The starting design was a 114-residue nanobody that sat against a helical surface of its target, a putative homing endonuclease from a viral metagenome, using all three CDR loops and part of its framework. Every structure here was predicted, and all binding outcomes were inferred from those models rather than measured.

Target sequence: MEDNDFNSWLAGFWEGEGCISKRKNGTGYVVRISQSLCPGRNVEEMMKKIKNIFGGNITEMKYEKYKTSLLWSIGNRRDVLKFIDTIYLYCQFRNKQLAEALIHYKKYSKYNVYPKRKKEKKIICKDMSNVWEYIRQLIYA

Starting nanobody: QVQLQESGGGLVQAGGSLRLSCAASGSIRRALTVGWYRQAPGKQREFVAISFGSTTDYAGSVKGRFTISRDNAKNTVYLQMNSLEPEDTAVYYCNVDKNLRDYWGQGTQVTVSA

Numbering ran sequentially along each chain, without an antibody scheme. Binder Leu32, Thr33, Ile50 and Phe52 covered a largely hydrophobic patch around target Tyr88, Ala99, Leu102 and Ile103, while binder Leu100 lay against target Leu81, Lys82 and Asp85. Salt bridges joined binder Asp97 and Asp102 to target Lys106, and binder Asp57 to target Lys107.

Round 1 tested p.Asp102Phe in CDR3, replacing an acid paired with target Lys106 by an aromatic ring. The variant came out far behind the starting design in the prediction. It could not be placed reliably on the target, suggesting that in this background nothing made up for the lost salt bridge.

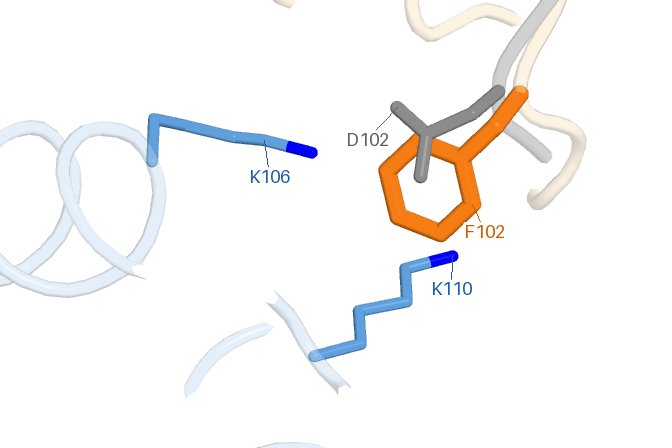
Binder p.Asp102Phe laid onto the earlier pose, with the old side chain in gray, the new one in orange, and target Lys106 and Lys110 in blue. Dashes in these pictures mark polar contacts in a single prediction; a bond that most other predictions lack is treated as absent in the text.

Round 2 applied p.Thr33Ser + p.Asp57Val + p.Asp102Phe to the starting design. Thr33 in CDR1 had touched target Leu102, Asp57 in CDR2 had met target Ile103 and Lys107, and Asp102 had paired with target Lys106. The modelled interaction got stronger, and this became the best design so far. In a shifted pose, binder Phe102 lay against target Arg77, Leu81, Tyr105, Lys106 and Ser109, Ser33 hydrogen-bonded to target Lys106, and Val57 kept the contact with target Ile103. Since Phe102 alone had fared badly, one or both companion substitutions probably allowed the pose in which its ring could pack.

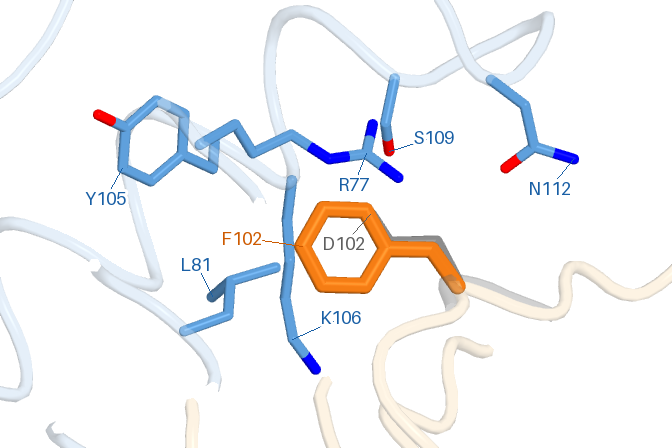
Binder p.Asp102Phe near target Arg77, Leu81, Tyr105 and Lys106, with the old binder laid onto the new pose.

Round 3 introduced p.Thr55Tyr in CDR2, where threonine had only grazed target Asn95. The substitution was expected to reduce affinity. Tyrosine reached target Asn95, Lys96 and Ala99, but this broader contact did not explain the setback.

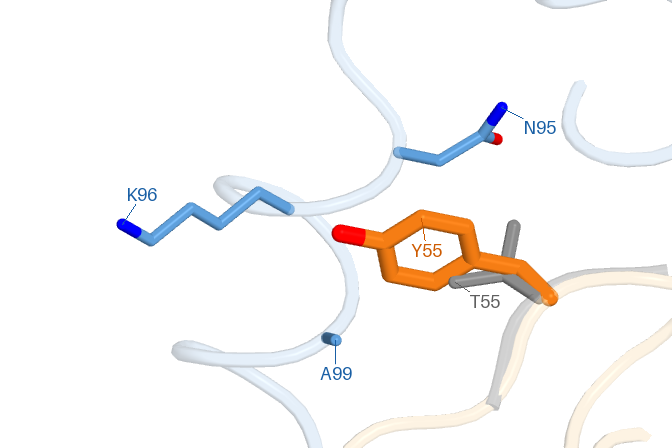
Binder p.Thr55Tyr near target Asn95, Lys96 and Ala99, with the old binder laid onto the new pose.

In round 4, p.Ser33Arg replaced the serine hydrogen-bonded to target Lys106. The variant was expected to be a much weaker binder. It adopted a different pose, with the arginine hydrogen-bonding to the backbone of target Leu89 and Cys91. A long, positive side chain probably could not be accommodated beside the lysine.

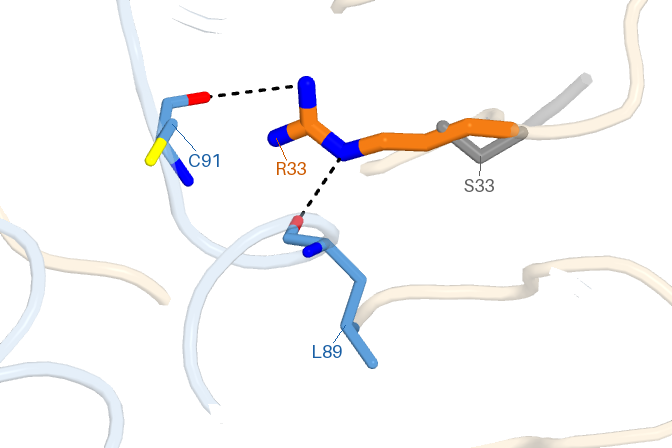
Binder p.Ser33Arg near target Leu89 and Cys91, with the old binder laid onto the new pose.

Round 5 combined p.Leu32Ile + p.Val34Asp in CDR1. Leu32 had rested on target Ile84, Asp85, Tyr88 and Leu102, whereas Val34 had scarcely reached target Lys106. The prediction was essentially unchanged, and the pair was not retained. Of leucine's partners, Ile32 kept only target Asp85 and Tyr88; Asp34 stayed peripheral, and binder Leu100 gained contact with target Asp85. The packing losses and gains may have balanced.

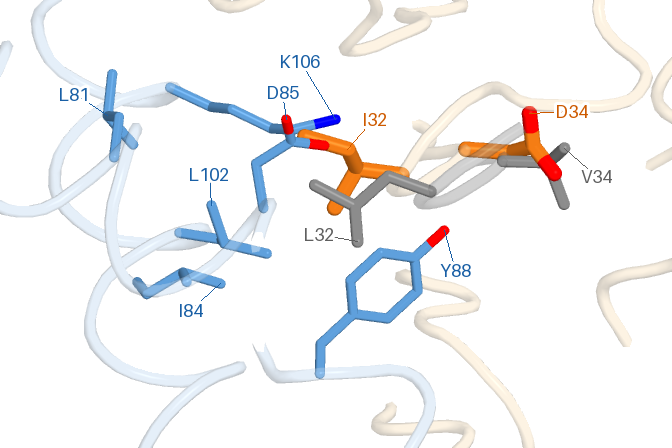
Binder p.Leu32Ile + p.Val34Asp with target Ile84, Asp85, Tyr88, Leu102 and Lys106.

Round 6 tried p.Leu32Met, changing the same leucine over target Ile84, Asp85, Tyr88 and Leu102. It came out ahead in the prediction and was carried forward. Methionine kept all those partners, and binder Leu100 gained contact with target Asp85. The flexible, unbranched chain may have fitted this surface more closely than leucine or isoleucine.

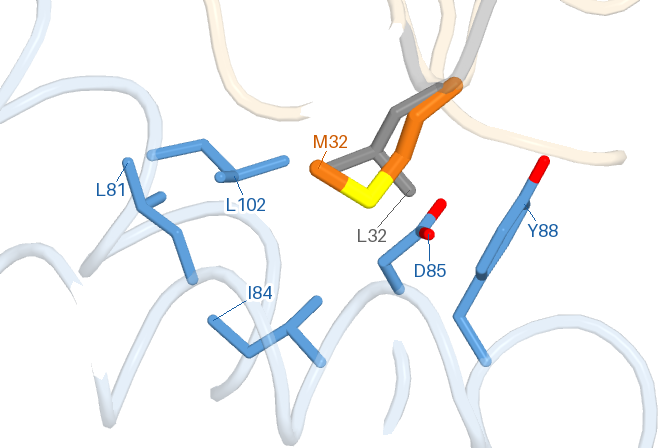
Binder p.Leu32Met with target Leu81, Ile84, Asp85, Tyr88 and Leu102.

Round 7 altered CDR3 with p.Phe102Asn + p.Tyr103Glu. Phe102 had lain among target Arg77, Leu81, Tyr105, Lys106 and Ser109, while binder Tyr103 had no consistent partner. The modelled interaction got weaker. Asn102 hydrogen-bonded to target Lys106 and binder Asp97 formed a salt bridge to it, but binder Ser33 lost its bond there, and Glu103 made no lasting contact. The new polar contacts apparently did not replace the ring's packing, although the two substitutions were not separated.

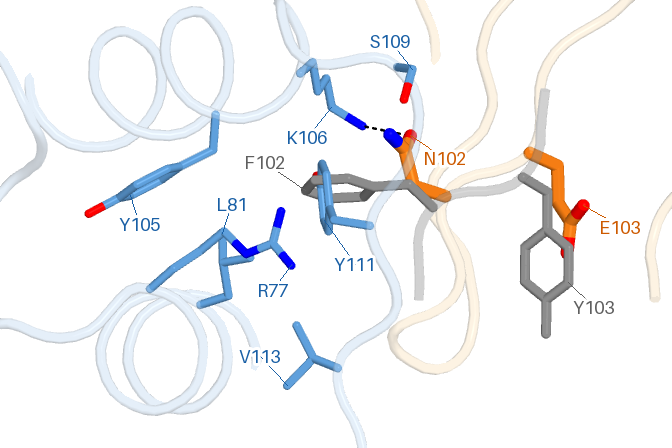
Binder p.Phe102Asn + p.Tyr103Glu with target Arg77, Leu81, Tyr105, Lys106 and Ser109.

Round 8 tested p.Ser33Pro + p.Phe52Leu. Ser33 had bonded to target Lys106, and Phe52 in CDR2 had spanned target Ile84, Tyr88, Asn95, Leu98, Ala99 and Leu102. The pair fell behind in the prediction. The pose shifted, Pro33 met target Tyr88, Leu52 no longer reached target Ile84 or Asn95, and binder Met32 lost most of its packing. Removing the hydroxyl, shrinking the aromatic side chain, or both could have been responsible.

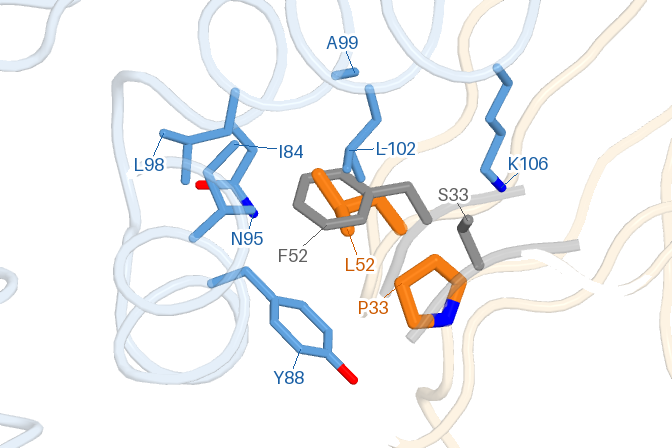
Binder p.Ser33Pro + p.Phe52Leu with target Ile84, Tyr88, Leu98, Leu102 and Lys106.

Round 9 brought together p.Val34Ala + p.Val57Asp + p.Phe102Glu. Val34 had brushed target Lys106, Val57 had touched target Ile103, and Phe102 had occupied the site around target Leu81 and Tyr105. The combination was expected to reduce affinity sharply. Asp57 recovered its salt bridge with target Lys107, but Ala34 and Glu102 held no stable contacts, and binder Met32 lost most of its partners as the pose moved. Loss of the ring was again a plausible contributor.

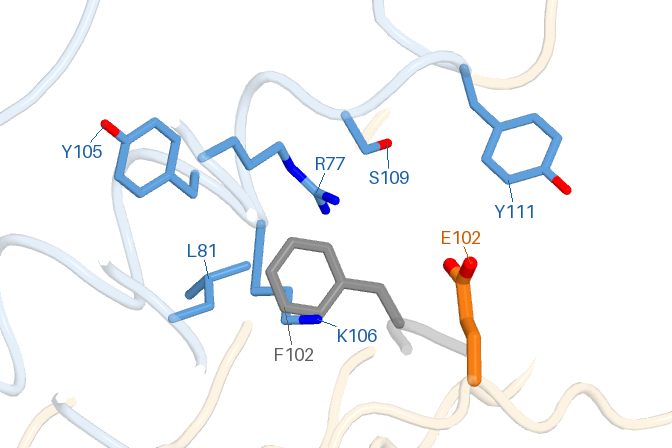
Binder p.Phe102Glu with target Arg77, Leu81, Tyr105, Lys106 and Ser109.

In round 10, p.Val34Asp + p.Leu100Tyr changed the valine at the edge of target Lys106 and the CDR3 leucine lying on target Leu81, Lys82 and Asp85. The result was expected to be a weaker binder. Asp34 remained marginal, while Tyr100 kept target Lys82 and Asp85 but lost Leu81. Because Asp34 had appeared in a neutral pair in round 5, the missing hydrophobic contact was the likelier cause.

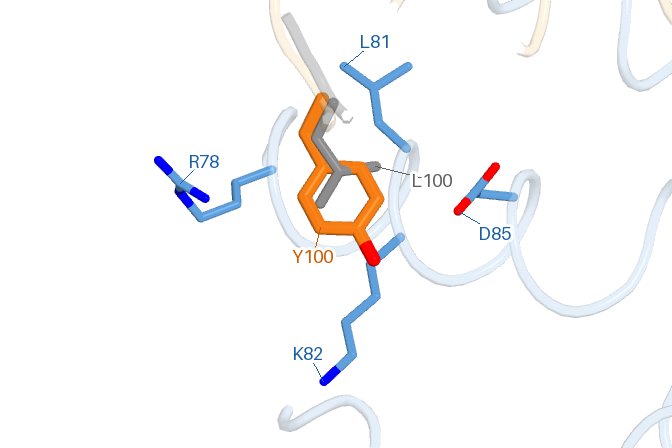
Binder p.Leu100Tyr with target Arg78, Leu81, Lys82 and Asp85.

Round 11 examined p.Gly53Tyr + p.Leu100Pro + p.Phe102Tyr. Gly53 in CDR2 had just reached target Tyr88, and Leu100 and Phe102 had both packed around target Leu81. The modelled interaction became far weaker. No dependable pose emerged, so contacts offered no explanation. Bulk in place of glycine, a proline constraining CDR3, or a hydroxyl on the packed ring might each have interfered.

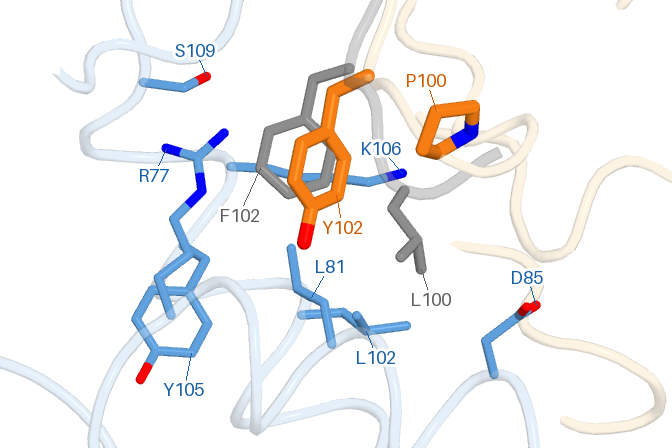
Binder p.Leu100Pro + p.Phe102Tyr laid onto the earlier pose, near target Arg77, Leu81, Asp85 and Tyr105.

Round 12 introduced p.Ser33Val + p.Ile50Leu + p.Phe52Leu. Ser33 had bonded to target Lys106, Ile50 in CDR2 had touched target Leu102, Ile103 and Lys106, and Phe52 had covered the patch around target Tyr88. The prediction put this variant far behind. Val33 touched the lysine without a hydrogen bond, Leu50 kept only target Ile103, and Leu52 again lost target Ile84 and Asn95. Hydrophobic character alone seemed insufficient without a matching shape and a polar partner for the lysine.

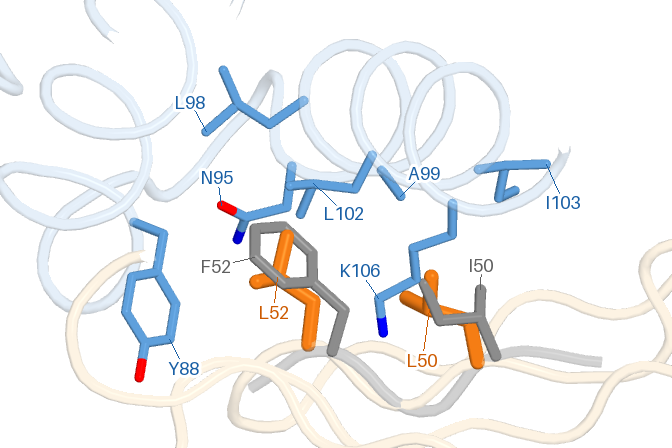
Binder p.Ile50Leu + p.Phe52Leu with target Tyr88, Leu98, Ala99, Leu102 and Ile103.

Round 13 placed p.Met32Arg + p.Ser33Lys in CDR1, where Met32 had covered target Ile84, Asp85, Tyr88 and Leu102 and Ser33 had bonded to target Lys106. A large drop in affinity was predicted. The nanobody took a different pose, with Arg32 against target Tyr134 and hydrogen-bonded to target Gln137, and Lys33 bonded to the backbone of target Leu89. As in round 4, long positive side chains seemed ill suited to a hydrophobic patch bordered by lysine.

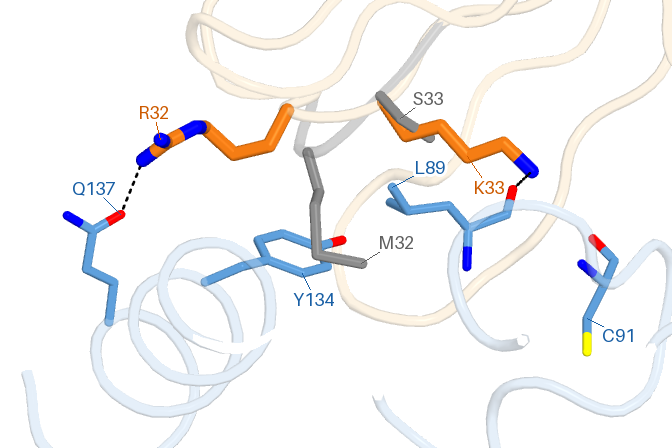
Binder p.Met32Arg + p.Ser33Lys near target Leu89, Cys91, Tyr134 and Gln137, with the old binder laid onto the new pose.

Round 14 tried p.Ser33Trp + p.Gly53Gln + p.Phe102Asn. Ser33 and Phe102 had both engaged target Lys106, and Gly53 had skimmed target Tyr88. This variant was expected to bind much more weakly. Its placement was too uncertain to assign contacts, though crowding at binder position 33 and removal of the CDR3 ring were both plausible causes.

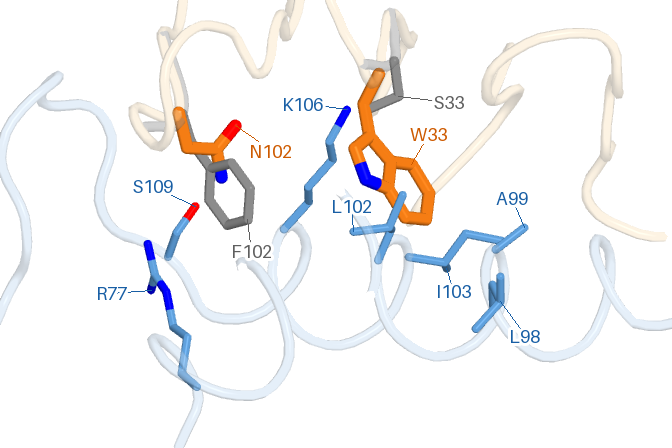
Binder p.Ser33Trp + p.Phe102Asn laid onto the earlier pose, near target Arg77, Leu102, Ile103 and Lys106.

Round 15 combined p.Met32Leu + p.Ser33Asp + p.Arg101Phe. Met32 had sat on the patch around target Tyr88, Ser33 had bonded to target Lys106, and Arg101 in CDR3 had lightly brushed target Val113, Tyr114 and Pro115. The modelled interaction weakened greatly. In a shifted pose, Leu32 kept methionine's partners, Asp33 touched target Leu102 and formed a salt bridge with target Lys106, and Phe101 met target Tyr134. Reversing round 6 probably cost something, but these contacts did not account for so large a decline.

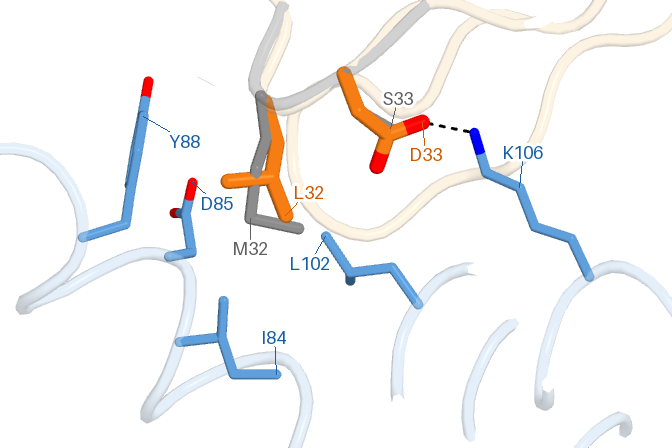
Binder p.Met32Leu + p.Ser33Asp near target Tyr88, Leu102 and Lys106, with the old binder laid onto the new pose.

Round 16 tested p.Gly35Ala + p.Arg101Met. Gly35 in CDR1 had made only glancing contact with target Lys106, as had Arg101 with target Val113, Tyr114 and Pro115. The pair was expected to enhance affinity and gave the new best design so far. Ala35 packed against target Lys106, while Met101 had no persistent partner. The added methyl may have filled a small gap, and removing a positive charge may have suited this lysine-rich surface, but neither effect was isolated.

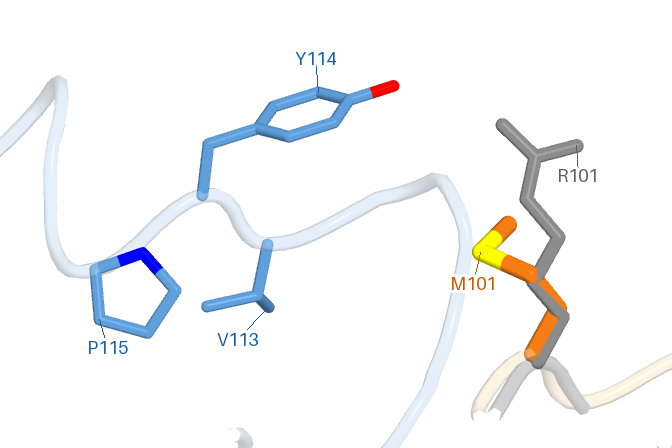
Binder p.Arg101Met with target Val113, Tyr114 and Pro115.

In round 17, p.Ser33Glu + p.Phe52Glu replaced the serine bonded to target Lys106 and the ring lying across target Ile84, Tyr88, Asn95, Leu98, Ala99 and Leu102. The variant came out far behind in the prediction. No reliable pose was found. A carboxylate on the hydrophobic patch would probably have been costly to bury, and glutamate may have been too long for the serine's place.

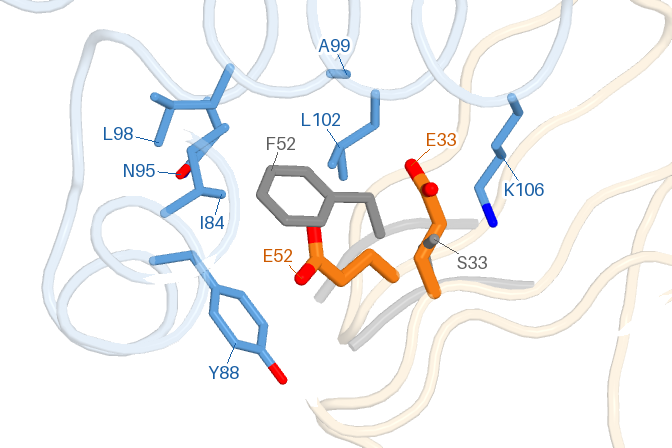
Binder p.Ser33Glu + p.Phe52Glu laid onto the earlier pose, near target Tyr88, Leu98, Leu102 and Lys106.

The best design overall came from round 16 and carried p.Leu32Met + p.Thr33Ser + p.Gly35Ala + p.Asp57Val + p.Arg101Met + p.Asp102Phe. It was expected to be a much stronger binder than the starting design, and its interface was predicted with confidence.

Final nanobody: QVQLQESGGGLVQAGGSLRLSCAASGSIRRAMSVAWYRQAPGKQREFVAISFGSTTVYAGSVKGRFTISRDNAKNTVYLQMNSLEPEDTAVYYCNVDKNLMFYWGQGTQVTVSA

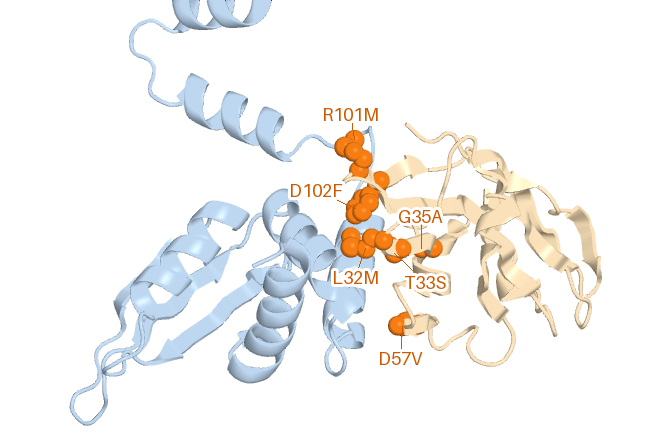
The whole final complex, with the target in pale blue, the binder in pale orange and the side chains that differ from the start as orange spheres.

Taken together, the predictions favored a binder that laid well-fitted hydrophobic side chains along the target's helices and surrounded target Lys106 with mostly neutral groups. Aromatic Phe52 and flexible Met32 of the binder covered the patch around target Ile84, Tyr88 and Leu102. Aliphatic Ile50 and Val57 met target Ile103, and Leu100 met target Leu81. Around target Lys106, the favored binder offered a small hydrogen-bonding Ser33, a compact Ala35 and the ring of Phe102, supported by its own Tyr37, Asn95 and Trp104. That ring depended on context, being favored when introduced with Ser33 and Val57 but strongly disfavored alone.

The predictions went against variants with bulky or charged residues at binder position 33, smaller or charged replacements for Phe52, polar replacements for Phe102, and tyrosine at binder positions 55 or 100, although most of these were tested only in combination. Additional contacts and salt bridges to the target's lysines did not by themselves improve predicted binding. The models preferred close nonpolar packing with the serine hydrogen bond to target Lys106 preserved.